The target is a metalloregulator ArsR/SmtB family transcription factor from Actinomadura, possibly a single domain of it.

Target sequence: MPDQAASSSRPEPDLGCGAAVEPPSEKLREFLKGLASEQRQQMLELFAGGVELTVGTVAERLGIGQSNASQQLALLRRGGLLTSRKDGKQVRYRVDTPAVERSLTELQNYLRTCCPPTKGDAAGA

Starting nanobody, numbered sequentially along the chain like the target: QVQLVESGGGLVQAGDSLRLSCAASGRTFSTYPYGWFRQALGKEREFVAVIYLSGSITYYTDSVKGRFTISRDNAKNTVYLQMNSLKPEDTAVYYCARVRPGDGSGPFSGGWYAYWGQGTQVTVSS

Modelled complex:
């Protein structure tokens, strides 16, 4: 459902990106910030299979200090990549799959709006 | 269902090398860590190595560090264990294993793994 279906007679935007592009939401920006570190990408791998991990376990497995692990986990949570819950006296982190799916959808929509296929793509490939 | 089939075992002399393979069937190979365990006659099964999704995170038991290398090929759904400078103490049945979801026990315990292969024998003569 293209917003630029051009229901009006106005000319198409020049330069490839649509004039109606909204800026990324704050939530999407935090998601991208969370992913923008090789260390945090490796940290995310530890959550494979849907496991829940404590700060201490993450620190041990990556060979980093607990304060550093706590800060990195907080960045991943702020970005919507992880969520946490209390389990007795411990806080356990896990992947926040619904939040990740929402961010991926928003990112895809943003990029498609910015750089949509041109009129000739289907014919000129 | 996940099936794991190990191959590449055999009889070798101390100092030789072997490469074990673990072929995984089923979907989602690339989304799980995989481990190698071994069991010598009369002993408990012990952790050897584990590899995470991209292959950038690996852990080894101390006795094999510097000699064994775990790797994976996500396009072929296969995990490998390259075993160099083999010692008689490495003699064991080697098992490939896939992680059990939702377990917080960690990669060094067999209880973290839900699916196991049938094993391949490695025998190192002095």
């Amino acid at each position: 459902m293209p917003d630029q279906a051009a229901s009006s007679s106005r000319p198409e935007p020049d330069l490839g990106c649509g004039a109606a592009v909204e800026p990324p939401s704050e939530k999407l920006r935090e998601f991208l910030k969370g992913l923008a570190s090789e260390q945090r990408q490796q940290m995310l791998e530890l959550f494979a299979g849907g496991v829940e991990l404590t700060v201490g376990t993450v620190a041990e497995r990556l060979g980093i200090g607990q304060s550093n692990a706590s800060q990195q986990l907080a960045l991943l949570r702020r970005g919507g990549l992880l969520t946490s819950r209390k389990d007795g006296k411990q806080v356990r982190y896990r992947v926040d799959t619904p939040a990740v799916e929402r961010s991926l959808t928003e990112l895809q929509n943003y990029l498609r709006t910015c750089c949509p296929p041109t009129k000739g793509d289907a014919a000129g490939a | 269902q996940v099936q794991l089939v190990e191959s590449g075992g055999g009889l070798v002399q101390a100092g030789d090398s072997l490469r074990l393979s673990c072929a995984a069937s089923g979907r989602t190979f690339s989304t799980y860590p995989y481990g190698w365990f071994r069991q010598a006659l009369g002993k408990e099964r012990e952790f050897v190595a584990v590899i995470y999704l991209s292959g950038s995170i690996t852990y080894y038991t101390d006795s094999v560090k510097g000699r064994f290398t775990i790797s994976r090929d996500n396009a072929k759904n296969t995990v490998y264990l390259q075993m160099n400078s083999l010692k008689p103490e490495d003699t064991a049945v080697y098992y490939c294993a896939r992680v059990r979801p939702g377990d917080g026990s960690g990669p060094f315990s067999g209880g973290w793994y839900a699916y196991w292969g049938q094993g391949t024998q490695v025998t190192v003569s002095s």

Every structure and outcome here is a computer prediction, and none has been measured in a laboratory.

## Design 1: Tyr32Gln

Tyr32, in the nanobody's CDR1, rests against Gly49 in a target loop. With glutamine in its place, the design is about as likely to bind as its parent, by the model. Gln32 makes no consistent contact with the target, which suggests that the ring's contact contributes little. The starting sequence remains the parent.

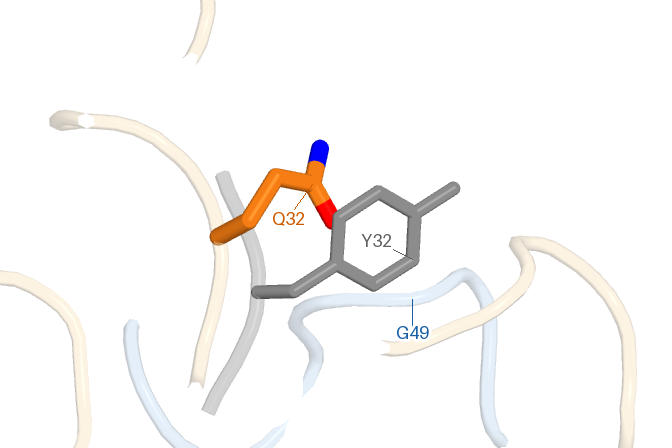
Tyr32Gln beside target Gly49, with the old side chain in gray, the new one in orange and target residues in blue. Each close-up shows one of several predicted models, with close polar atoms joined by dashes; some don't hold up in repeat predictions, and the text doesn't count them.

## Design 2: Phe108Tyr

This mutation adds a hydroxyl to CDR3 residue Phe108, which has no persistent contact with the target. The model makes binding less likely and cannot place the nanobody with confidence. No lost contact at this position explains the result, though the ring may support the loop from a setting that disfavors polar groups. Phe108 is kept.

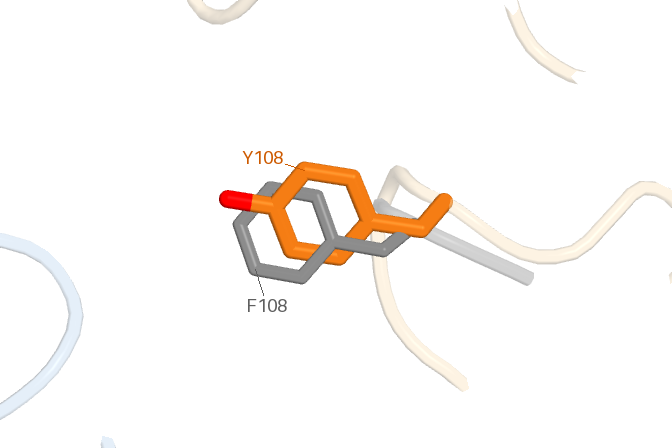
Phe108Tyr, with no target residue near enough to be drawn.

## Design 3: Tyr59Trp

In CDR2, Tyr59 lies against the target's Arg61 and hydrogen-bonds to its backbone. The tryptophan variant is predicted to be far less likely to bind, and no reliable arrangement of the complex emerges. Tryptophan is aromatic too, but it is wider and has no hydroxyl, so it probably cannot reproduce both the fit and the hydrogen bond. The parent is unchanged.

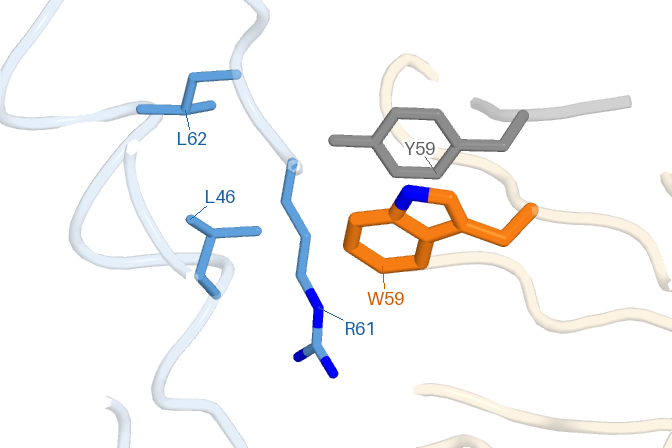
Tyr59Trp with target Leu46, Arg61 and Leu62.

## Design 4: Leu53Lys

The nanobody's Leu53, also in CDR2, sits against target Glu45 and Ala48, and its backbone hydrogen-bonds to Glu45. Lysine here makes binding much less likely, by the model, and leaves the docking uncertain. A nearby glutamate does not guarantee a useful salt bridge: this spot appears to prefer a compact nonpolar group to a long charged one. The leucine stays.

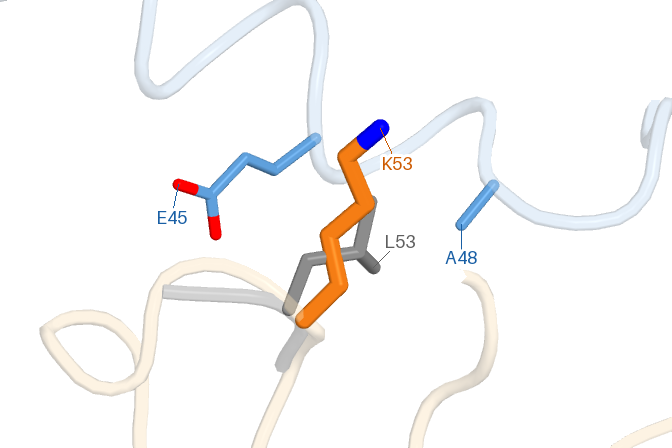
Leu53Lys laid onto the parent's pose, with target Glu45 and Ala48.

## Design 5: Ile57Met

Ile57 of CDR2 touches Gln42 on a target helix. When it becomes methionine, the predicted likelihood of binding falls steeply, and the model finds no convincing placement. Both residues are hydrophobic, so shape is the likelier cause. An unbranched, flexible chain may fill this space less snugly than a branched one. The mutation is not carried forward.

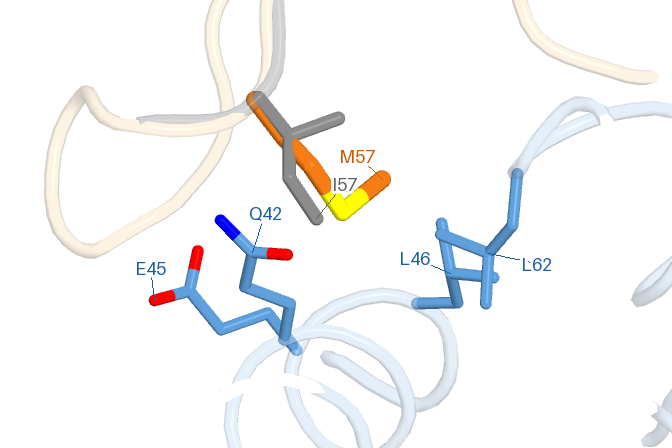
Ile57Met laid onto the parent's pose, with target Gln42, Glu45, Leu46 and Leu62.

## Design 6: Ser56Lys

The neighboring CDR2 residue, Ser56, only grazes the target's Gln42 and Glu45. By the model, the lysine design is more likely to bind. Lys56 forms a salt bridge with target Glu38, and the nanobody's Ile57 gains a contact with Glu45. The longer side chain probably helps by reaching a charge that serine cannot, while giving up little. This design becomes the parent.

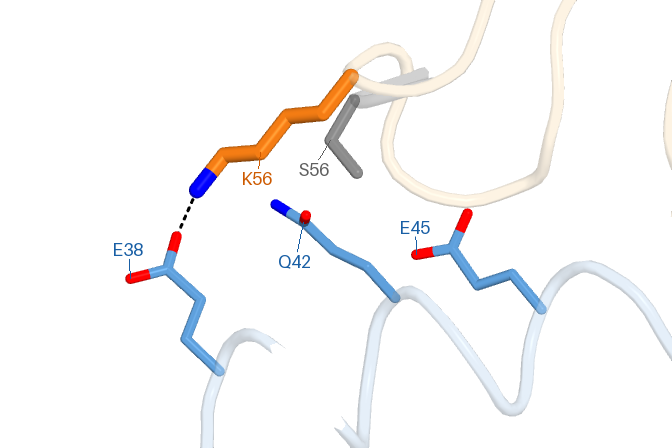
Ser56Lys with target Glu38, Gln42 and Glu45.

## Design 7: Ile57Ala

In the new parent, the nanobody's Ile57 nestles against target Gln42, Glu45 and Leu46. Trimming it to alanine gives a design that the model rates far less likely to bind, with no well-defined docking. A methyl group presumably leaves empty the space that isoleucine fills. Together with the methionine result, this suggests that both bulk and shape matter. The Ser56Lys parent stands.

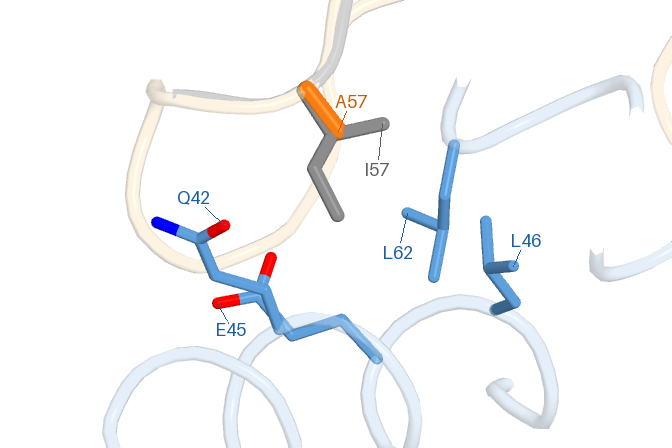
Ile57Ala laid onto the parent's pose, with target Gln42, Glu45, Leu46 and Leu62.

## Design 8: Tyr59Ser

Serine retains a hydroxyl but removes the ring that the nanobody's Tyr59 lays on target Arg61 while bonding to its backbone. Binding becomes less likely in the prediction. Ser59 has no lasting contact with the target, and nanobody Ile57 exchanges its contact with Glu45 for one with Leu62. The ring seems necessary both as a packing surface and as a spacer that delivers the hydroxyl. Tyr59 is retained.

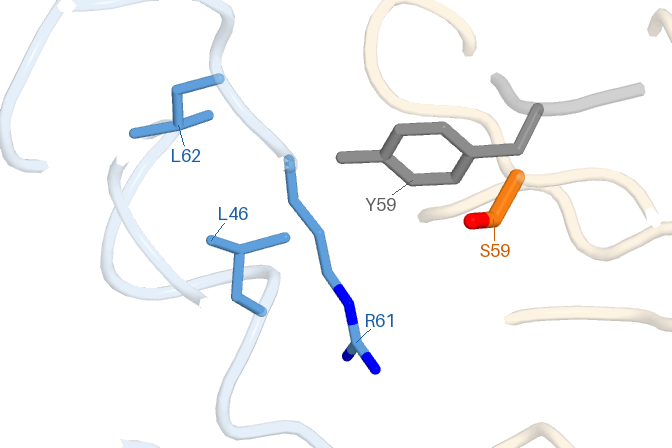
Tyr59Ser with target Leu46, Arg61 and Leu62.

## Design 9: Leu53Arg

In this parent, the nanobody's Leu53 contacts target Glu45 and hydrogen-bonds to it through the backbone. The arginine variant is less likely to bind, by the model. Arg53 preserves those interactions, and Trp112 of CDR3 gains a contact with target Ala48, so the contacts do not account for the decline. As no salt bridge appears, the new charge may go uncompensated. The parent keeps its leucine.

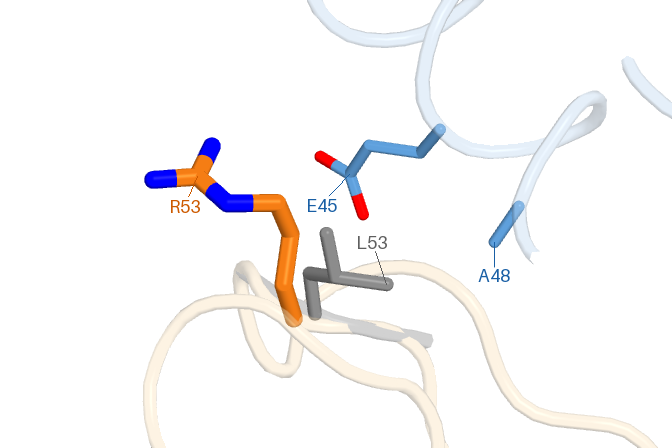
Leu53Arg with target Glu45 and Ala48.

## Design 10: Tyr52Asn

Tyr52 of CDR2 covers Glu45 and Leu46 on the target helix. With asparagine substituted, the model considers binding much less likely and settles on no dependable pose. A small polar amide is probably a poor replacement for a broad ring lying over a leucine and the carbon stem of a glutamate. The mutation is set aside.

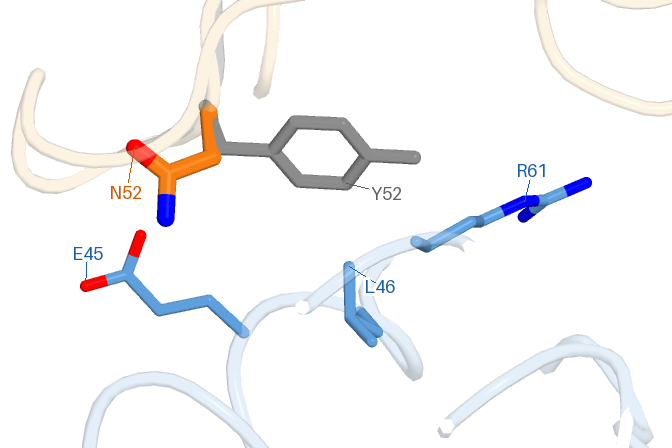
Tyr52Asn laid onto the parent's pose, with target Glu45, Leu46 and Arg61.

## Design 11: Tyr52Lys

Lysine offers length and a positive charge where the nanobody's Tyr52 meets target Glu45 and Leu46. This design, too, is far less likely to bind according to the model, and its placement is unresolved. Any attraction to Glu45 apparently cannot make up for losing the flat aromatic surface. Ser56Lys is still the only mutation in the parent.

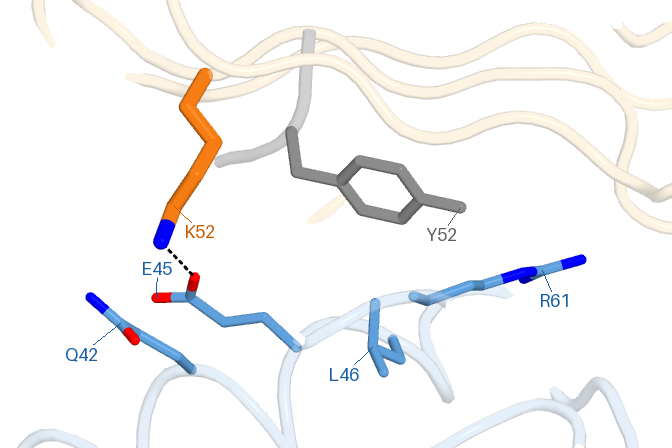
Tyr52Lys with target Gln42, Glu45, Leu46 and Arg61.

## Design 12: Gly106Pro

Gly106, in CDR3, just brushes the target's Arg61. Proline raises the modelled likelihood of binding. Pro106 has no stable contact of its own, but the nanobody shifts on the target. Its Leu53 now meets Ala48, and its Arg100 lies against Gly49 and hydrogen-bonds to that residue's backbone, while Trp112 leaves target Val51.

The benefit is probably indirect. Glycine allows many backbone conformations and proline few, so the mutation may hold CDR3 in a shape that suits the target. Ser56Lys/Gly106Pro becomes the parent.

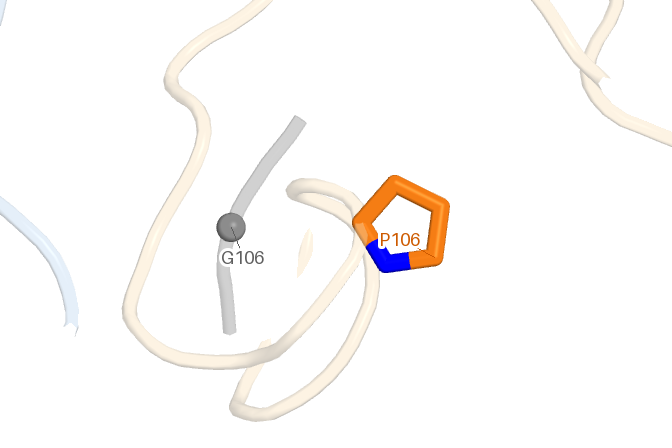
Gly106Pro with the previous parent laid onto the new pose, and no target residue near enough to be drawn.

## Design 13: Ile57Leu

The nanobody's Ile57 now touches target Gln42, Glu45, Leu46 and Leu62. Its isomer leucine gives a design that is more likely to bind, by the model. Leu57 keeps Gln42, Leu46 and Leu62 but no longer contacts Glu45, so added contacts do not explain the gain. Moving the branch one carbon outward may fit the target's leucines better, while preserving the branched bulk that methionine and alanine lack. The parent is now Ser56Lys/Ile57Leu/Gly106Pro.

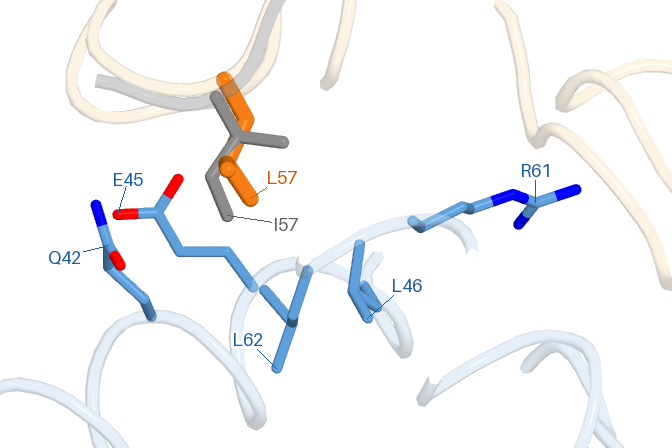
Ile57Leu with target Gln42, Glu45, Leu46, Arg61 and Leu62.

## Design 14: Asp103Glu

In the current parent, Asp103 of CDR3 lies against the target's Leu53 and Thr54. It hydrogen-bonds to the backbone and side chain of Thr54 and to target Thr57, and forms a salt bridge with target Arg92. Lengthening it to glutamate leaves the design far less likely to bind in the prediction.

The pose changes, and Glu103 makes only a main-chain hydrogen bond to the backbone of target Gly49. Nanobody Tyr59 gains a contact with Leu46, but the nanobody's Leu53 leaves Ala48, Arg100 stops resting on Gly49, and Gly102 loses its backbone bond to Arg61. Since the charge is unchanged, the network probably depends on aspartate's exact reach. Asp103 stays.

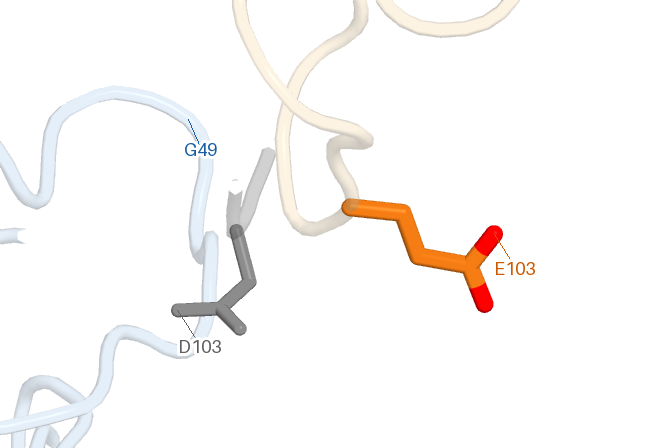
Asp103Glu with target Gly49, the parent laid onto the new pose.

## Design 15: Phe108Asp

The nanobody's Phe108 makes only glancing contact with target Arg61 in this parent. The model judges the aspartate variant much less likely to bind. Asp108 does not engage the target, yet contacts change elsewhere. Nanobody Tyr59 bonds to Glu60 in place of the Arg61 backbone, Gly102 loses its bond to Arg61, and Arg100 no longer rests on Gly49. As with tyrosine at this position, a more polar residue may disturb the support that phenylalanine gives CDR3. The parent is retained.

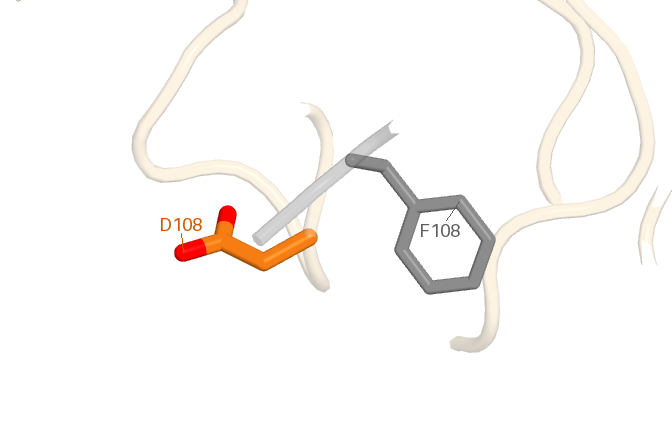
Phe108Asp, with no target residue within drawing distance.

## Design 16: Asp103Leu

Leucine has roughly the shape of the nanobody's Asp103, without the carboxylate that engages target Thr54, Thr57 and Arg92. The predicted chance of binding drops sharply. The nanobody repositions, leaving Leu103 with only a backbone-to-backbone hydrogen bond to target Gly49. Trp112 regains target Val51, but Arg100 lifts off Gly49, and nanobody Gly102 and Gly104 lose their backbone bonds to Arg61 and Thr57, respectively. Shape without polar chemistry seems insufficient, and the mutation is dropped.

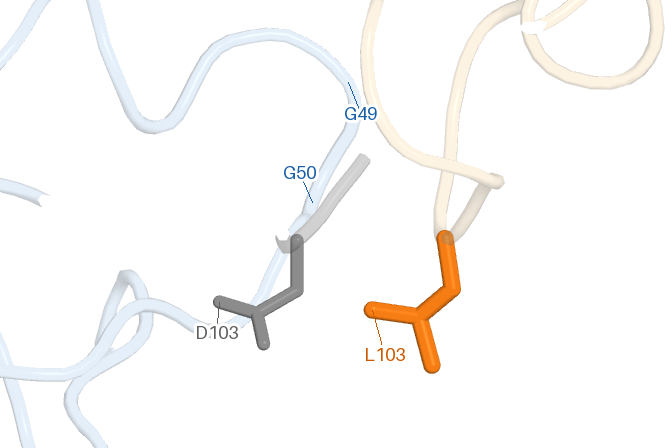
Asp103Leu with target Gly49 and Gly50, the parent laid onto the new pose.

## Design 17: Asp103Trp

Here a large indole replaces nanobody Asp103 and its links to target Thr54, Thr57 and Arg92. Binding is far less likely, by the model, which finds no trustworthy arrangement of the pair. Tryptophan cannot form the salt bridge and is probably too bulky for the site. All the substitutions at this position point to a need for both small size and negative charge. The parent is unchanged.

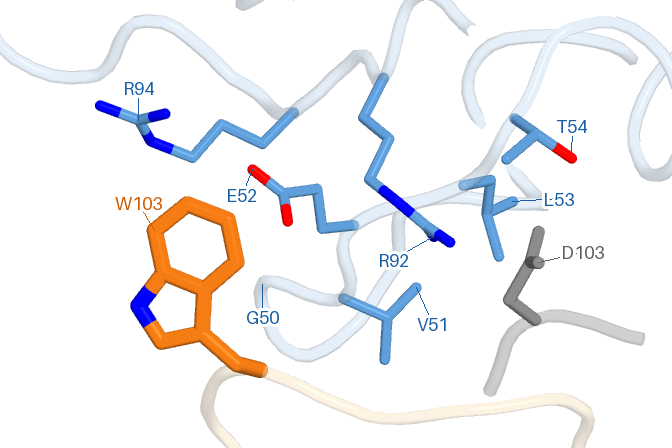
Asp103Trp laid onto the parent's pose, with target Gly50 through Thr54, Arg92 and Arg94.

## Design 18: Arg100Val

Arg100 of CDR3 rests on target Gly49 and hydrogen-bonds to its backbone. With valine there, the model finds binding about as likely as before. Val100 loses the hydrogen bond but touches both Gly49 and Val51 of the target, so nonpolar contact may offset the polar loss. With no clear gain, the parent keeps Arg100.

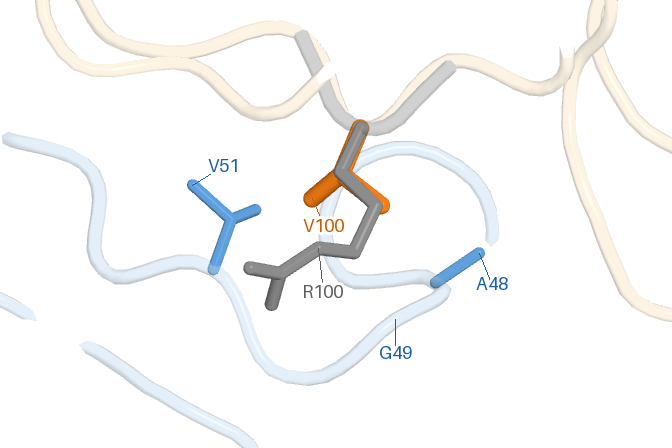
Arg100Val with target Ala48, Gly49 and Val51.

## The resulting nanobody

The best design is Ser56Lys/Ile57Leu/Gly106Pro, from design 13. By the model it is far more likely to bind than the starting nanobody, although confidence in its predicted interface is only moderate.

Final sequence: QVQLVESGGGLVQAGDSLRLSCAASGRTFSTYPYGWFRQALGKEREFVAVIYLSGKLTYYTDSVKGRFTISRDNAKNTVYLQMNSLKPEDTAVYYCARVRPGDGSPPFSGGWYAYWGQGTQVTVSS

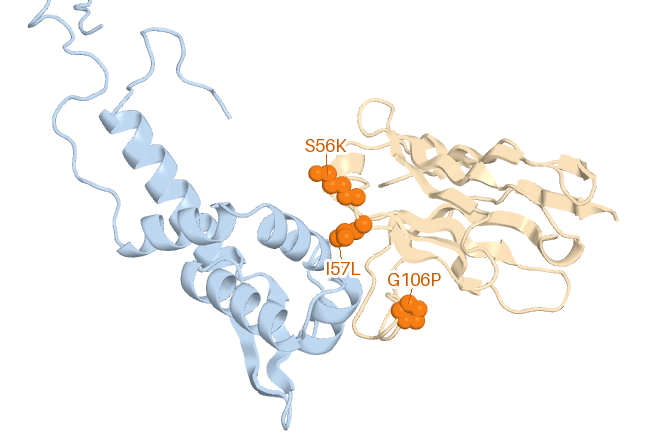
The whole final complex, with the target in pale blue, the nanobody in pale orange and the side chains that differ from the start as orange spheres.

## What the target asks of a binder

The predictions favor a CDR2 fitted closely to the target's helices. The nanobody needs an aromatic ring at 52 over Glu45 and Leu46, and a branched aliphatic residue at 57, preferably leucine, against Gln42, Leu46 and Leu62. Tyrosine at 59 suits Arg61, and lysine at 56 reaches Glu38. Nanobody Leu53 covers Glu45 and Ala48, while its backbone and the neighboring Ser54 hydrogen-bond to Glu45.

In CDR3, the predictions favor aspartate at 103, joining target Thr54, Thr57 and Arg92. Around it, the backbones of nanobody Gly102 and Gly104 bond to Arg61, Gly104 also bonds to Thr57, and Ser105 bonds to Glu60. Proline at 106 and phenylalanine at 108 are preferred, probably for the shape they give the loop. Positions 32 and 100, beside target Gly49, tolerate the replacements tried.

The changes to avoid, by the model, are positive charges at nanobody positions 52 and 53, a small polar residue at 52, a small or unbranched one at 57, and more polar residues at 108. Even conservative replacements of Tyr59 and Asp103 are disfavored, which suggests that these sites need the right geometry as well as the right chemistry.